Client: My target is a winged helix-turn-helix domain-containing protein from Nocardioides. The site spans helices, a short stretch of strand and nearby loops.

The target sequence is: MLAVQDVRLDPTSRQVWRGDREIRLSRKEFQLLHALMARPGDIVTRGELMADVWQTSFYTNSKTIDVHLGWLRRKLGDDPRKPTLITTHRGRGLRFEPVGDPVAR

My starting antibody Fv is: VH: QVQLQQSGAELVKPGASVKLSCKASGYDFTWFAIHWVKQRPGQGLEWIGEIDPYNGKTNYNQIFEGKATLTVDKSSTTAYLQLSSLTSEDSAVYYCARWDDDNKSLAYWGQGTSVTVSS VL: DIVMTQSPSSLTVTAGEKVTMTCKSSQSLYRSDYGVDLLTWYQQIPGQPPKLLIYWASDRYSGVPDRFTGSGSGTDFTLTISSVQAEDLAVYYCQNMSQKPYTFGVGTKLELK

Predicted structure:
């Protein structure tokens, strides 16, 4: 069981919750979330995500990551204009934030 | 790289059952649903249903409930379609196909298995 | 269940001609949670399994030539082949991927003169 902020992820059952509400994810959305939550606070590069989630050495189209990230954020209720869960770091990768916005708390 | 290898043609009698196999390779079997599709000679395609290889959960087209049973064997990375109480209407080519989350479509198909029901 | 209606049932054309075929669904295939129309086109060459051609109504699958164009939205969809080649002789199927059961159209058969 991984738990960061109010998001919980069970790798065994492949279930995810935001607070008390279960969130139904696609397999790719789950894999993307799992890869980020396994390293909270770390930037996971787009190259790492393509290798780990898409399992390809020759596939370089990172637009697939952005499509699934958009869907994942919508299902989690994570506003892409002002995200508190998953942040994009241009030219570097994605990060699952270990804590929410201190001002919003 | 992704391959779905289906079992050979079946010639069976009315009222019998048959179990068709779909051996998957080139990917992690438990991460992608397997779908089954029927095609009668000179006819279009019919969606039978899908199975989640991780937990065995199924969804059927209701017209195949009681006719079709989908199962998987994780250790052999093989999906199965069992057809029961065979009639001439079950004579068809049966395809397995793998779901692809990137396009929300059936991107990879087996070669098909022909089932012929005759007395 | 969503009914998929394809027309025409067959087309006979000369190589190099533009071909247009339609697919209509009995309900909208748009999914607001994905922001796309979940309509897929397949090509089936005789004796072969179907091949993924177009997904989300208008996106070409990897390796599909740019002479294939998908268009439309909601309930009305079109597949266009801008200049038909000999290898394009096939049956073309549309499929509803928006809600289960994932129903198919009956297909449009393309033949060359």
């Amino acid at each position: 069981m991984l738990a960061v902020q109010d998001v919980r992820l069970d790798p065994t059952s492949r279930q995810v919750w935001r607070g008390d509400r279960e969130i139904r994810l696609s397999r790719k959305e789950f894999q993307l979330l799992h890869a980020l939550m396994a390293r909270p606070g770390d930037i996971v590069t787009r190259g790492e995500l393509m290798a780990d989630v898409w399992q390809t050495s020759f596939y370089t189209n990172s637009k697939t990551i952005d499509v699934h990230l958009g869907w994942l954020r919508r299902k989690l209720g994570d506003d892409p204009r002002k995200p508190t869960l998953i942040t994009t770091h241009r030219g570097r990768g994605l990060r699952f934030e270990p804590v929410g916005d201190p001002v919003a708390r | 790289q992704v391959q779905l290898q289906q079992s050979g043609a079946e010639l069976v009698k009315p009222g019998a059952s048959v179990k068709l196999s779909c051996k998957a390779s080139g990917y992690d079997f438990t991460w992608f649903a397997i779908h089954w599709v029927k095609q009668r000679p000179g006819q279009g395609l019919e969606w039978i249903g899908e199975i989640d290889p991780y937990n065995g959960k199924t969804n059927y087209n209701q017209i195949f409930e009681g006719k079709a049973t989908l199962t998987v064997d994780k250790s052999s990375t093989t999906a199965y379609l069992q057809l029961s109480s065979l009639t001439s209407e079950d004579s068809a080519v049966y395809y397995c196909a793998r779901w692809d989350d990137d396009n929300k479509s059936l991107a990879y198909w087996g070669q098909g298995t022909s089932v012929t029901v005759s007395s | 269940d969503i009914v998929m209606t394809q027309s025409p049932s067959s087309l006979t054309v000369t190589a190099g001609e533009k071909v247009t075929m339609t697919c209509k669904s009995s309900q909208s295939l748009y999914r607001s949670d994905y922001g796309v129309d979940l309509l897929t086109w397949y090509q089936q060459i005789p004796g072969q399994p179907p091949k993924l051609l177009i997904y989300w109504a208008s996106d070409r699958y990897s390796g599909v030539p740019d002479r294939f164009t998908g268009s439309g939205s909601g309930t009305d969809f079109t597949l266009t082949i801008s200049s038909v080649q000999a290898e394009d002789l096939a049956v073309y199927y549309c499929q509803n991927m928006s809600q289960k059961p994932y129903t198919f159209g009956v297909g449009t058969k393309l033949e060359l003169k």

Consultant: The structures are computed, so every effect on binding here is a prediction rather than a measurement. Numbering runs sequentially along each chain, not by an antibody scheme.

Client: What does heavy-chain Y54E do in CDR-H2?

Consultant: Predicted affinity falls. An acid replaces an aromatic ring, but neither version docks convincingly, so contacts cannot explain why.

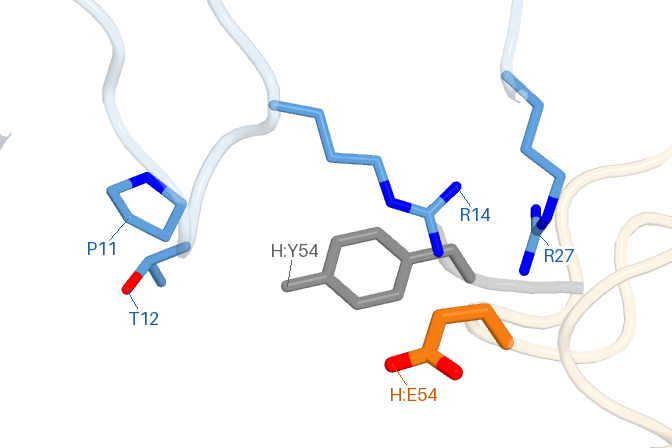
Heavy-chain Y54E is shown with the old side chain gray, the new one orange, and target P11, T12, R14 and R27 blue. In every panel, a dashed line is a polar contact in that particular model; the text counts only contacts that most of the models share.

Client: And heavy-chain D101G+D102G in CDR-H3?

Consultant: This variant scores below the parent sequence. It removes two negative charges and probably loosens the loop, but there is still no reliable pose to interpret.

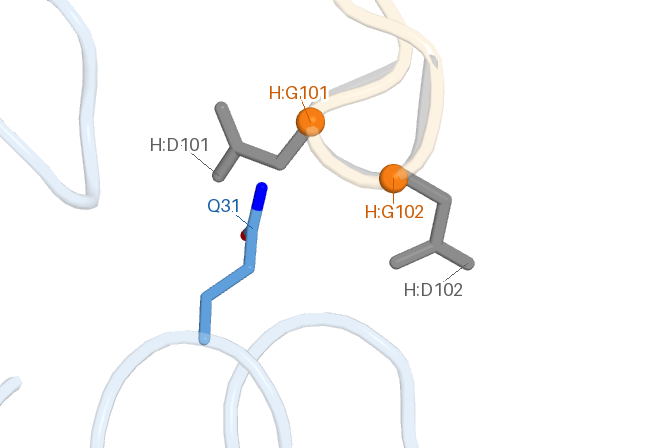
Heavy-chain D101G+D102G appears with target Q31, the old binder overlaid on the new pose.

Client: What about heavy-chain K104G, in the same loop?

Consultant: Predicted affinity rises sharply, and this becomes the parent sequence. A credible pose emerges, with the glycine just grazing target W71. The lysine's bulk or charge may obstruct that fit, or glycine may let the loop bend as needed.

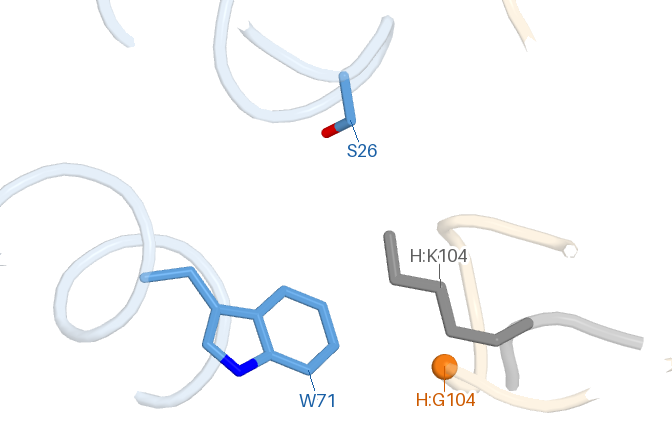
Heavy-chain K104G is shown with target S26 and W71.

Client: How does heavy-chain F32A fare in CDR-H1?

Consultant: Predicted affinity is essentially unchanged, so the edit is not kept. The ring's packing against target R27 disappears, while heavy-chain D101 gains packing and a hydrogen bond with target S26, perhaps compensating.

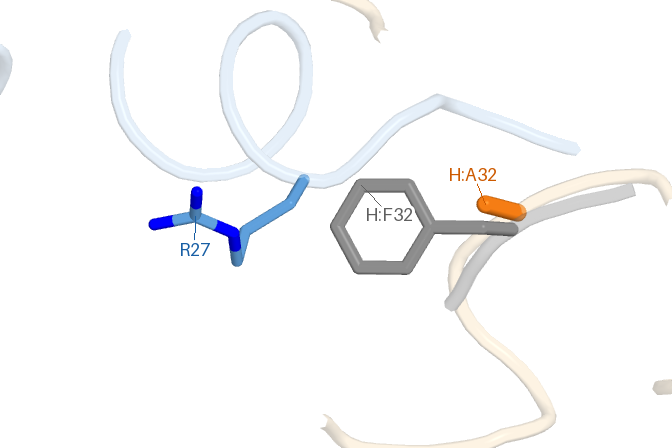
Heavy-chain F32A is shown with target R27.

Client: What happens with heavy-chain W99T + light-chain V36I?

Consultant: The predicted effect is strongly positive, and both edits carry forward. In CDR-H3, threonine gives up tryptophan's contact with target S26. In CDR-L1, isoleucine rests against target K63 and V67, as valine does.

Heavy-chain D101 gains a salt bridge to target K28, and heavy-chain D102 and Y54 gain hydrogen bonds to target W54 and the S13 backbone, respectively, though other hydrogen bonds vanish. Removing the bulky ring may let CDR-H3 resettle, but neither edit can be credited alone.

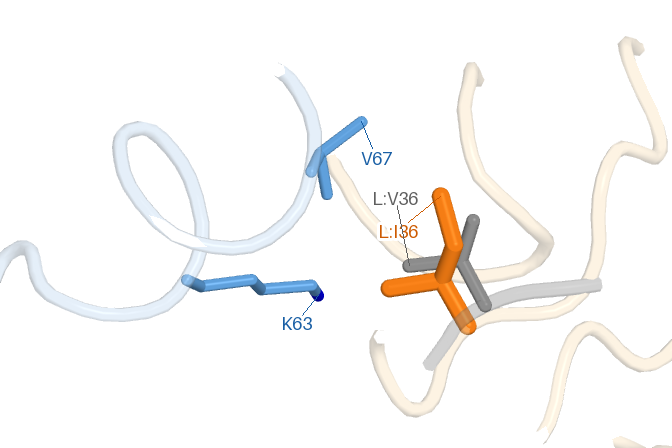
Light-chain V36I is shown with target K63 and V67.

Client: And heavy-chain T30Y + light-chain Y34Q?

Consultant: Predicted affinity rises, making this the parent sequence. In CDR-H1, threonine only hydrogen-bonds to target R14, whereas tyrosine lies against target R14 and R24 and bonds to R24 and the R14 backbone. An aromatic ring with a hydroxyl suits arginine's flat, polar end.

In CDR-L1, glutamine gives up tyrosine's contacts with target W71, keeps those with V67 and G70, and adds a hydrogen bond to the V67 backbone. Heavy-chain Y54 also trades target S13 for Q15 and E22. Either edit could drive the gain.

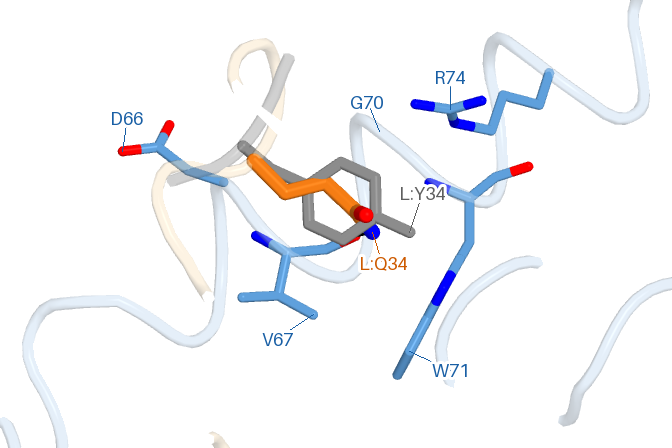
Light-chain Y34Q is shown with target V67, G70 and W71.

Client: What comes of light-chain Y55G+D59Q?

Consultant: The pair is expected to hurt. In CDR-L2, neutral glutamine loses aspartate's salt bridge to target K63. The framework tyrosine has no lasting target contact but may support nearby loops, since light-chain D33 and Q34 also lose contacts.

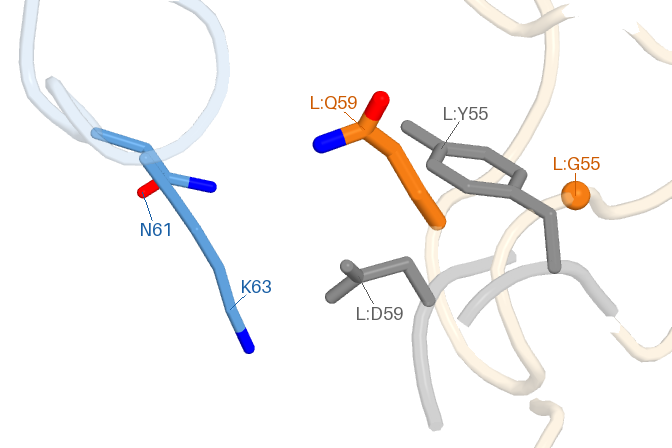
Light-chain Y55G+D59Q appears with target N61 and K63.

Client: How about heavy-chain Y30G+D102E?

Consultant: It scores below the parent sequence. Glycine retains only its backbone hydrogen bond to target R24, and heavy-chain Y54 loses target E22. Glutamate preserves aspartate's bonds to target W54 and H68 and adds packing on that tryptophan, so the missing tyrosine seems the likelier cause.

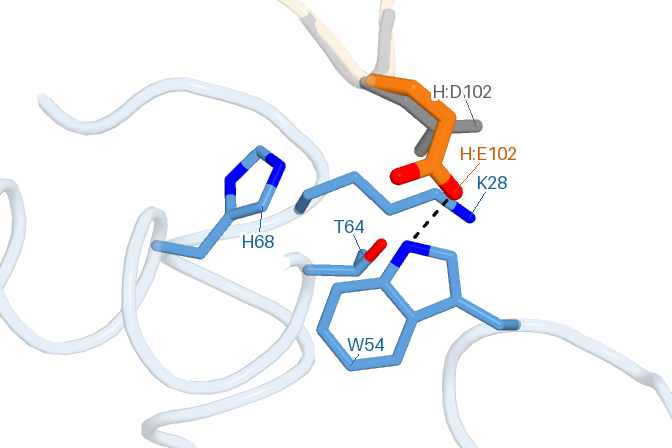
Heavy-chain D102E is shown with target K28, W54, T64 and H68.

Client: What about heavy-chain D52L + light-chain Q34Y?

Consultant: Predicted affinity falls steeply. In CDR-H2, leucine loses aspartate's salt bridge and packing with target R24, and heavy-chain Y30 and Y54 shed hydrogen bonds. The restored light-chain tyrosine touches target G70 and W71 but lacks glutamine's bond to the V67 backbone. Leaving the arginine without its acid is plausibly costly, although both edits may contribute.

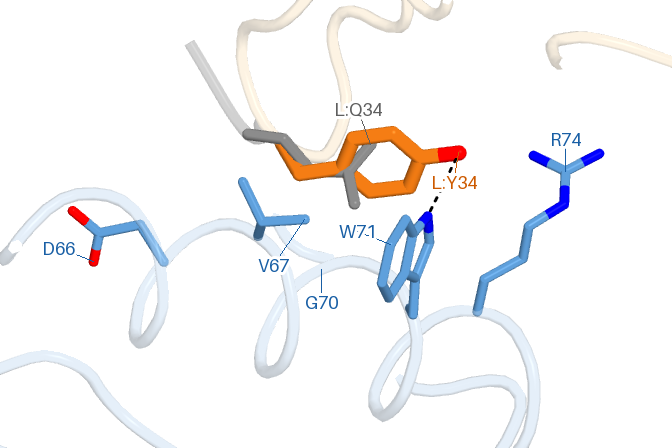
Light-chain Q34Y is shown with target V67, G70 and W71.

Client: And heavy-chain D28Y in CDR-H1?

Consultant: The predicted effect is negative. A salt bridge to target R14 gives way to a glancing contact, and heavy-chain Y30 loses interactions with target R14 and R24. The acid may hold R14 where the neighbouring ring can use it.

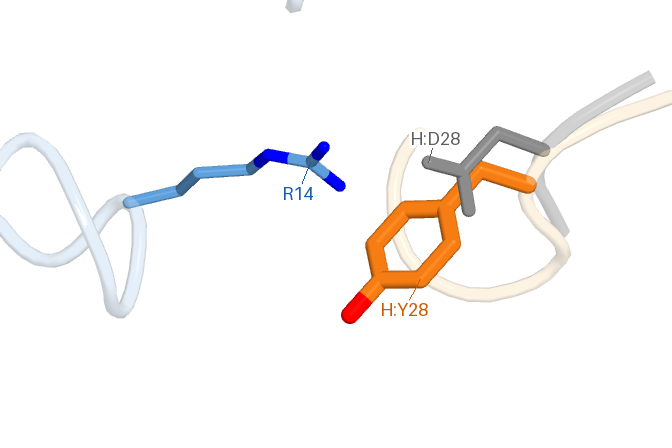
Heavy-chain D28Y is shown with target R14.

Client: What does light-chain D33T do in CDR-L1?

Consultant: This variant scores far below the parent sequence. Aspartate forms a salt bridge with target R74 and rests against P80, while threonine merely brushes target G70. Light-chain Q34 also loses its hydrogen bond to the target backbone. As a lone edit, it is good evidence that an acid suits this position.

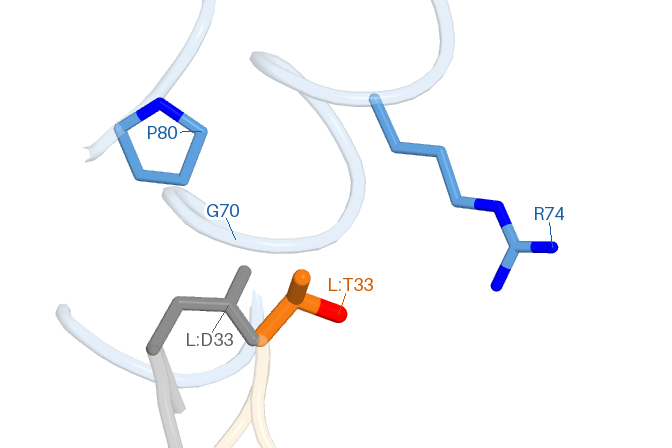
Light-chain D33T is shown with target G70, R74 and P80.

Client: How does heavy-chain Y30I+G104I fare?

Consultant: It is expected to hurt considerably. Heavy-chain I30 still contacts target R14 and keeps its backbone bond to R24, but cannot supply tyrosine's side-chain hydrogen bonds. Heavy-chain I104 packs against target W71, which glycine hardly reaches, yet light-chain D33 and Q34 lose contacts. Bulk there may displace CDR-L1, which would fit glycine's advantage over lysine, though the two edits are not separated.

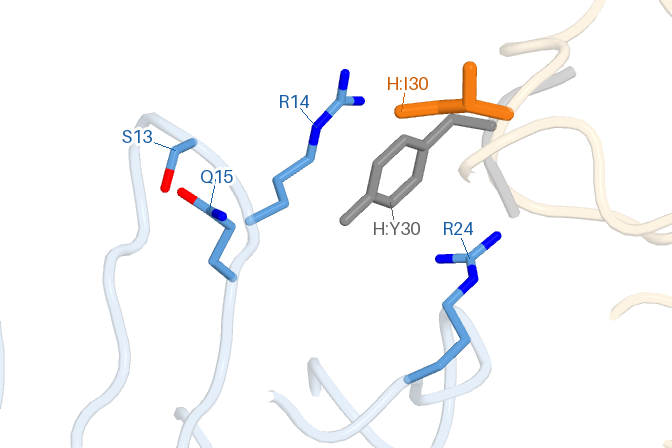
Heavy-chain Y30I is shown with target S13, R14, Q15 and R24.

Client: And heavy-chain D28E+Y30D?

Consultant: Predicted affinity falls. Glutamate maintains the salt bridge to target R14, but aspartate keeps only the backbone bond to target R24. Heavy-chain Y54 loses target Q15 and E22, while heavy-chain F32 gains packing against target R27. Even beside arginines, another acid apparently cannot replace the tyrosine.

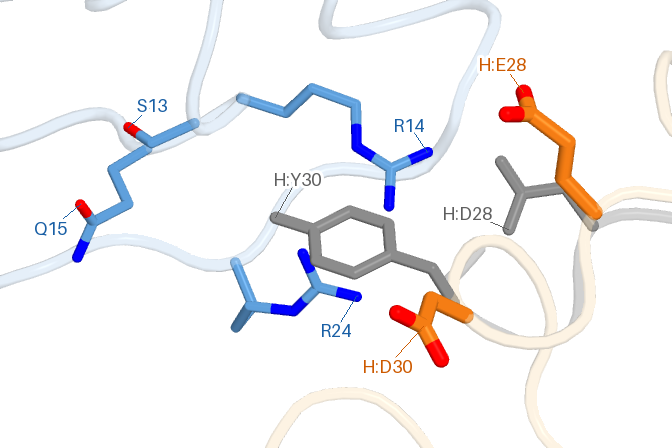
Heavy-chain D28E+Y30D appears with target S13, R14, Q15 and R24.

Client: What happens with heavy-chain D101E+D102N?

Consultant: It scores about level with the parent sequence, which stays. Glutamate keeps the salt bridge to target R27 and the packing against K28, but no longer pairs with that lysine's charge. Asparagine reproduces the hydrogen bonds to target W54 and H68, suggesting that heavy-chain position 102 needs polarity more than charge.

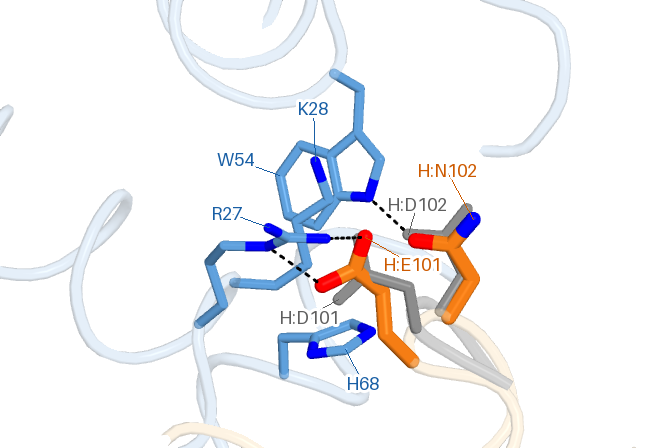
Heavy-chain D101E+D102N appears with target R27, K28, W54 and H68.

Client: How about heavy-chain W31Y+D101L?

Consultant: The predicted effect is strongly negative, and the binder no longer has a dependable pose. In the parent sequence, the CDR-H1 tryptophan spreads across target R14, S26, R27 and F30, while the aspartate pairs with target R27 and K28. A smaller ring may cover that patch poorly, and leucine cannot form salt bridges. Either loss, or both, could be responsible.

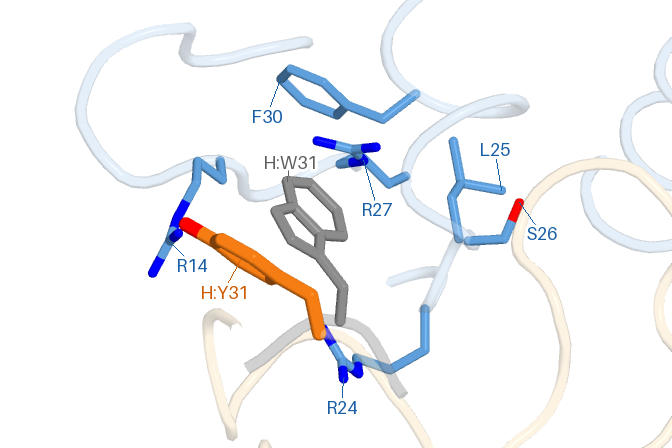
Heavy-chain W31Y is overlaid on the earlier design's pose, with target R14, S26, R27 and F30.

Client: And heavy-chain Y54S + light-chain W56Q?

Consultant: Predicted affinity falls a long way. Serine hydrogen-bonds to target R24 but forfeits tyrosine's bonds to target Q15 and E22 and its packing against E22 and R24. In CDR-L2, glutamine only skims target K63, V67 and W71, where tryptophan sits against K63 and V67. Light-chain Q34 also loses its hydrogen bond. Both edits remove aromatic surface, a likely cost, though their shares are unknown.

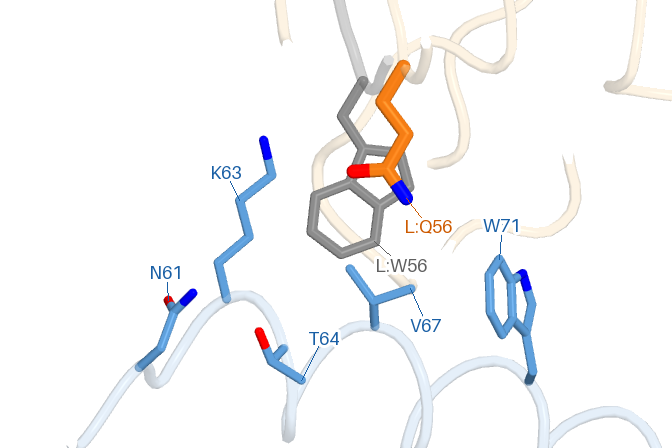
Light-chain W56Q is shown with target K63, V67 and W71.

Client: Which design comes out best overall?

Consultant: The one carrying heavy-chain T30Y+W99T+K104G and light-chain Y34Q+V36I. Its predicted affinity is far above the starting design's, and its interface is modelled with confidence.

Its sequence is: VH: QVQLQQSGAELVKPGASVKLSCKASGYDFYWFAIHWVKQRPGQGLEWIGEIDPYNGKTNYNQIFEGKATLTVDKSSTTAYLQLSSLTSEDSAVYYCARTDDDNGSLAYWGQGTSVTVSS VL: DIVMTQSPSSLTVTAGEKVTMTCKSSQSLYRSDQGIDLLTWYQQIPGQPPKLLIYWASDRYSGVPDRFTGSGSGTDFTLTISSVQAEDLAVYYCQNMSQKPYTFGVGTKLELK

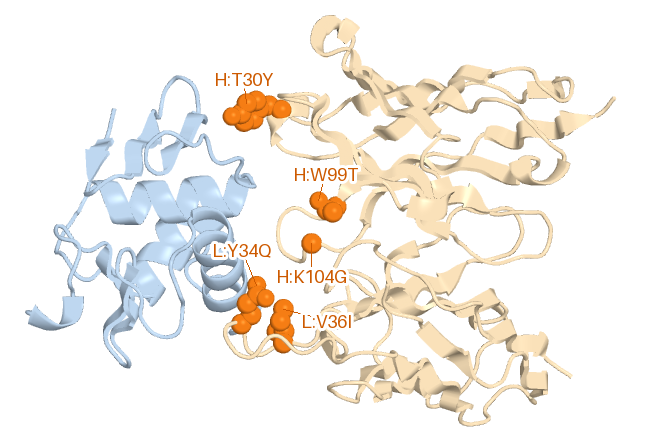
The whole final complex shows the target pale blue, the binder pale orange, and side chains that differ from the start as orange spheres.

Client: So what does this target want from a binder?

Consultant: The predictions favor acids facing its basic residues. Heavy-chain D28 meets target R14, heavy-chain D52 meets target R24, and heavy-chain D101 meets target R27 and K28. Light-chain D33 and D59 pair with target R74 and K63, respectively. Single edits support heavy-chain D28 and light-chain D33 most directly.

They also favor aromatic packing from heavy-chain Y30, W31 and Y54 and light-chain W56, with aliphatic light-chain I36 against target K63 and V67. Hydrogen-bonding side chains suit light-chain position 34 and heavy-chain position 102, and the conservative heavy-chain D101E+D102N pair appears tolerated.

In CDR-H3, they favor glycine at heavy-chain position 104 and possibly a small residue at 99. They argue against adding bulk at 104, replacing the paired acids with neutral residues, or trimming the aromatic side chains at heavy-chain 30, 31 and 54 and light-chain 56.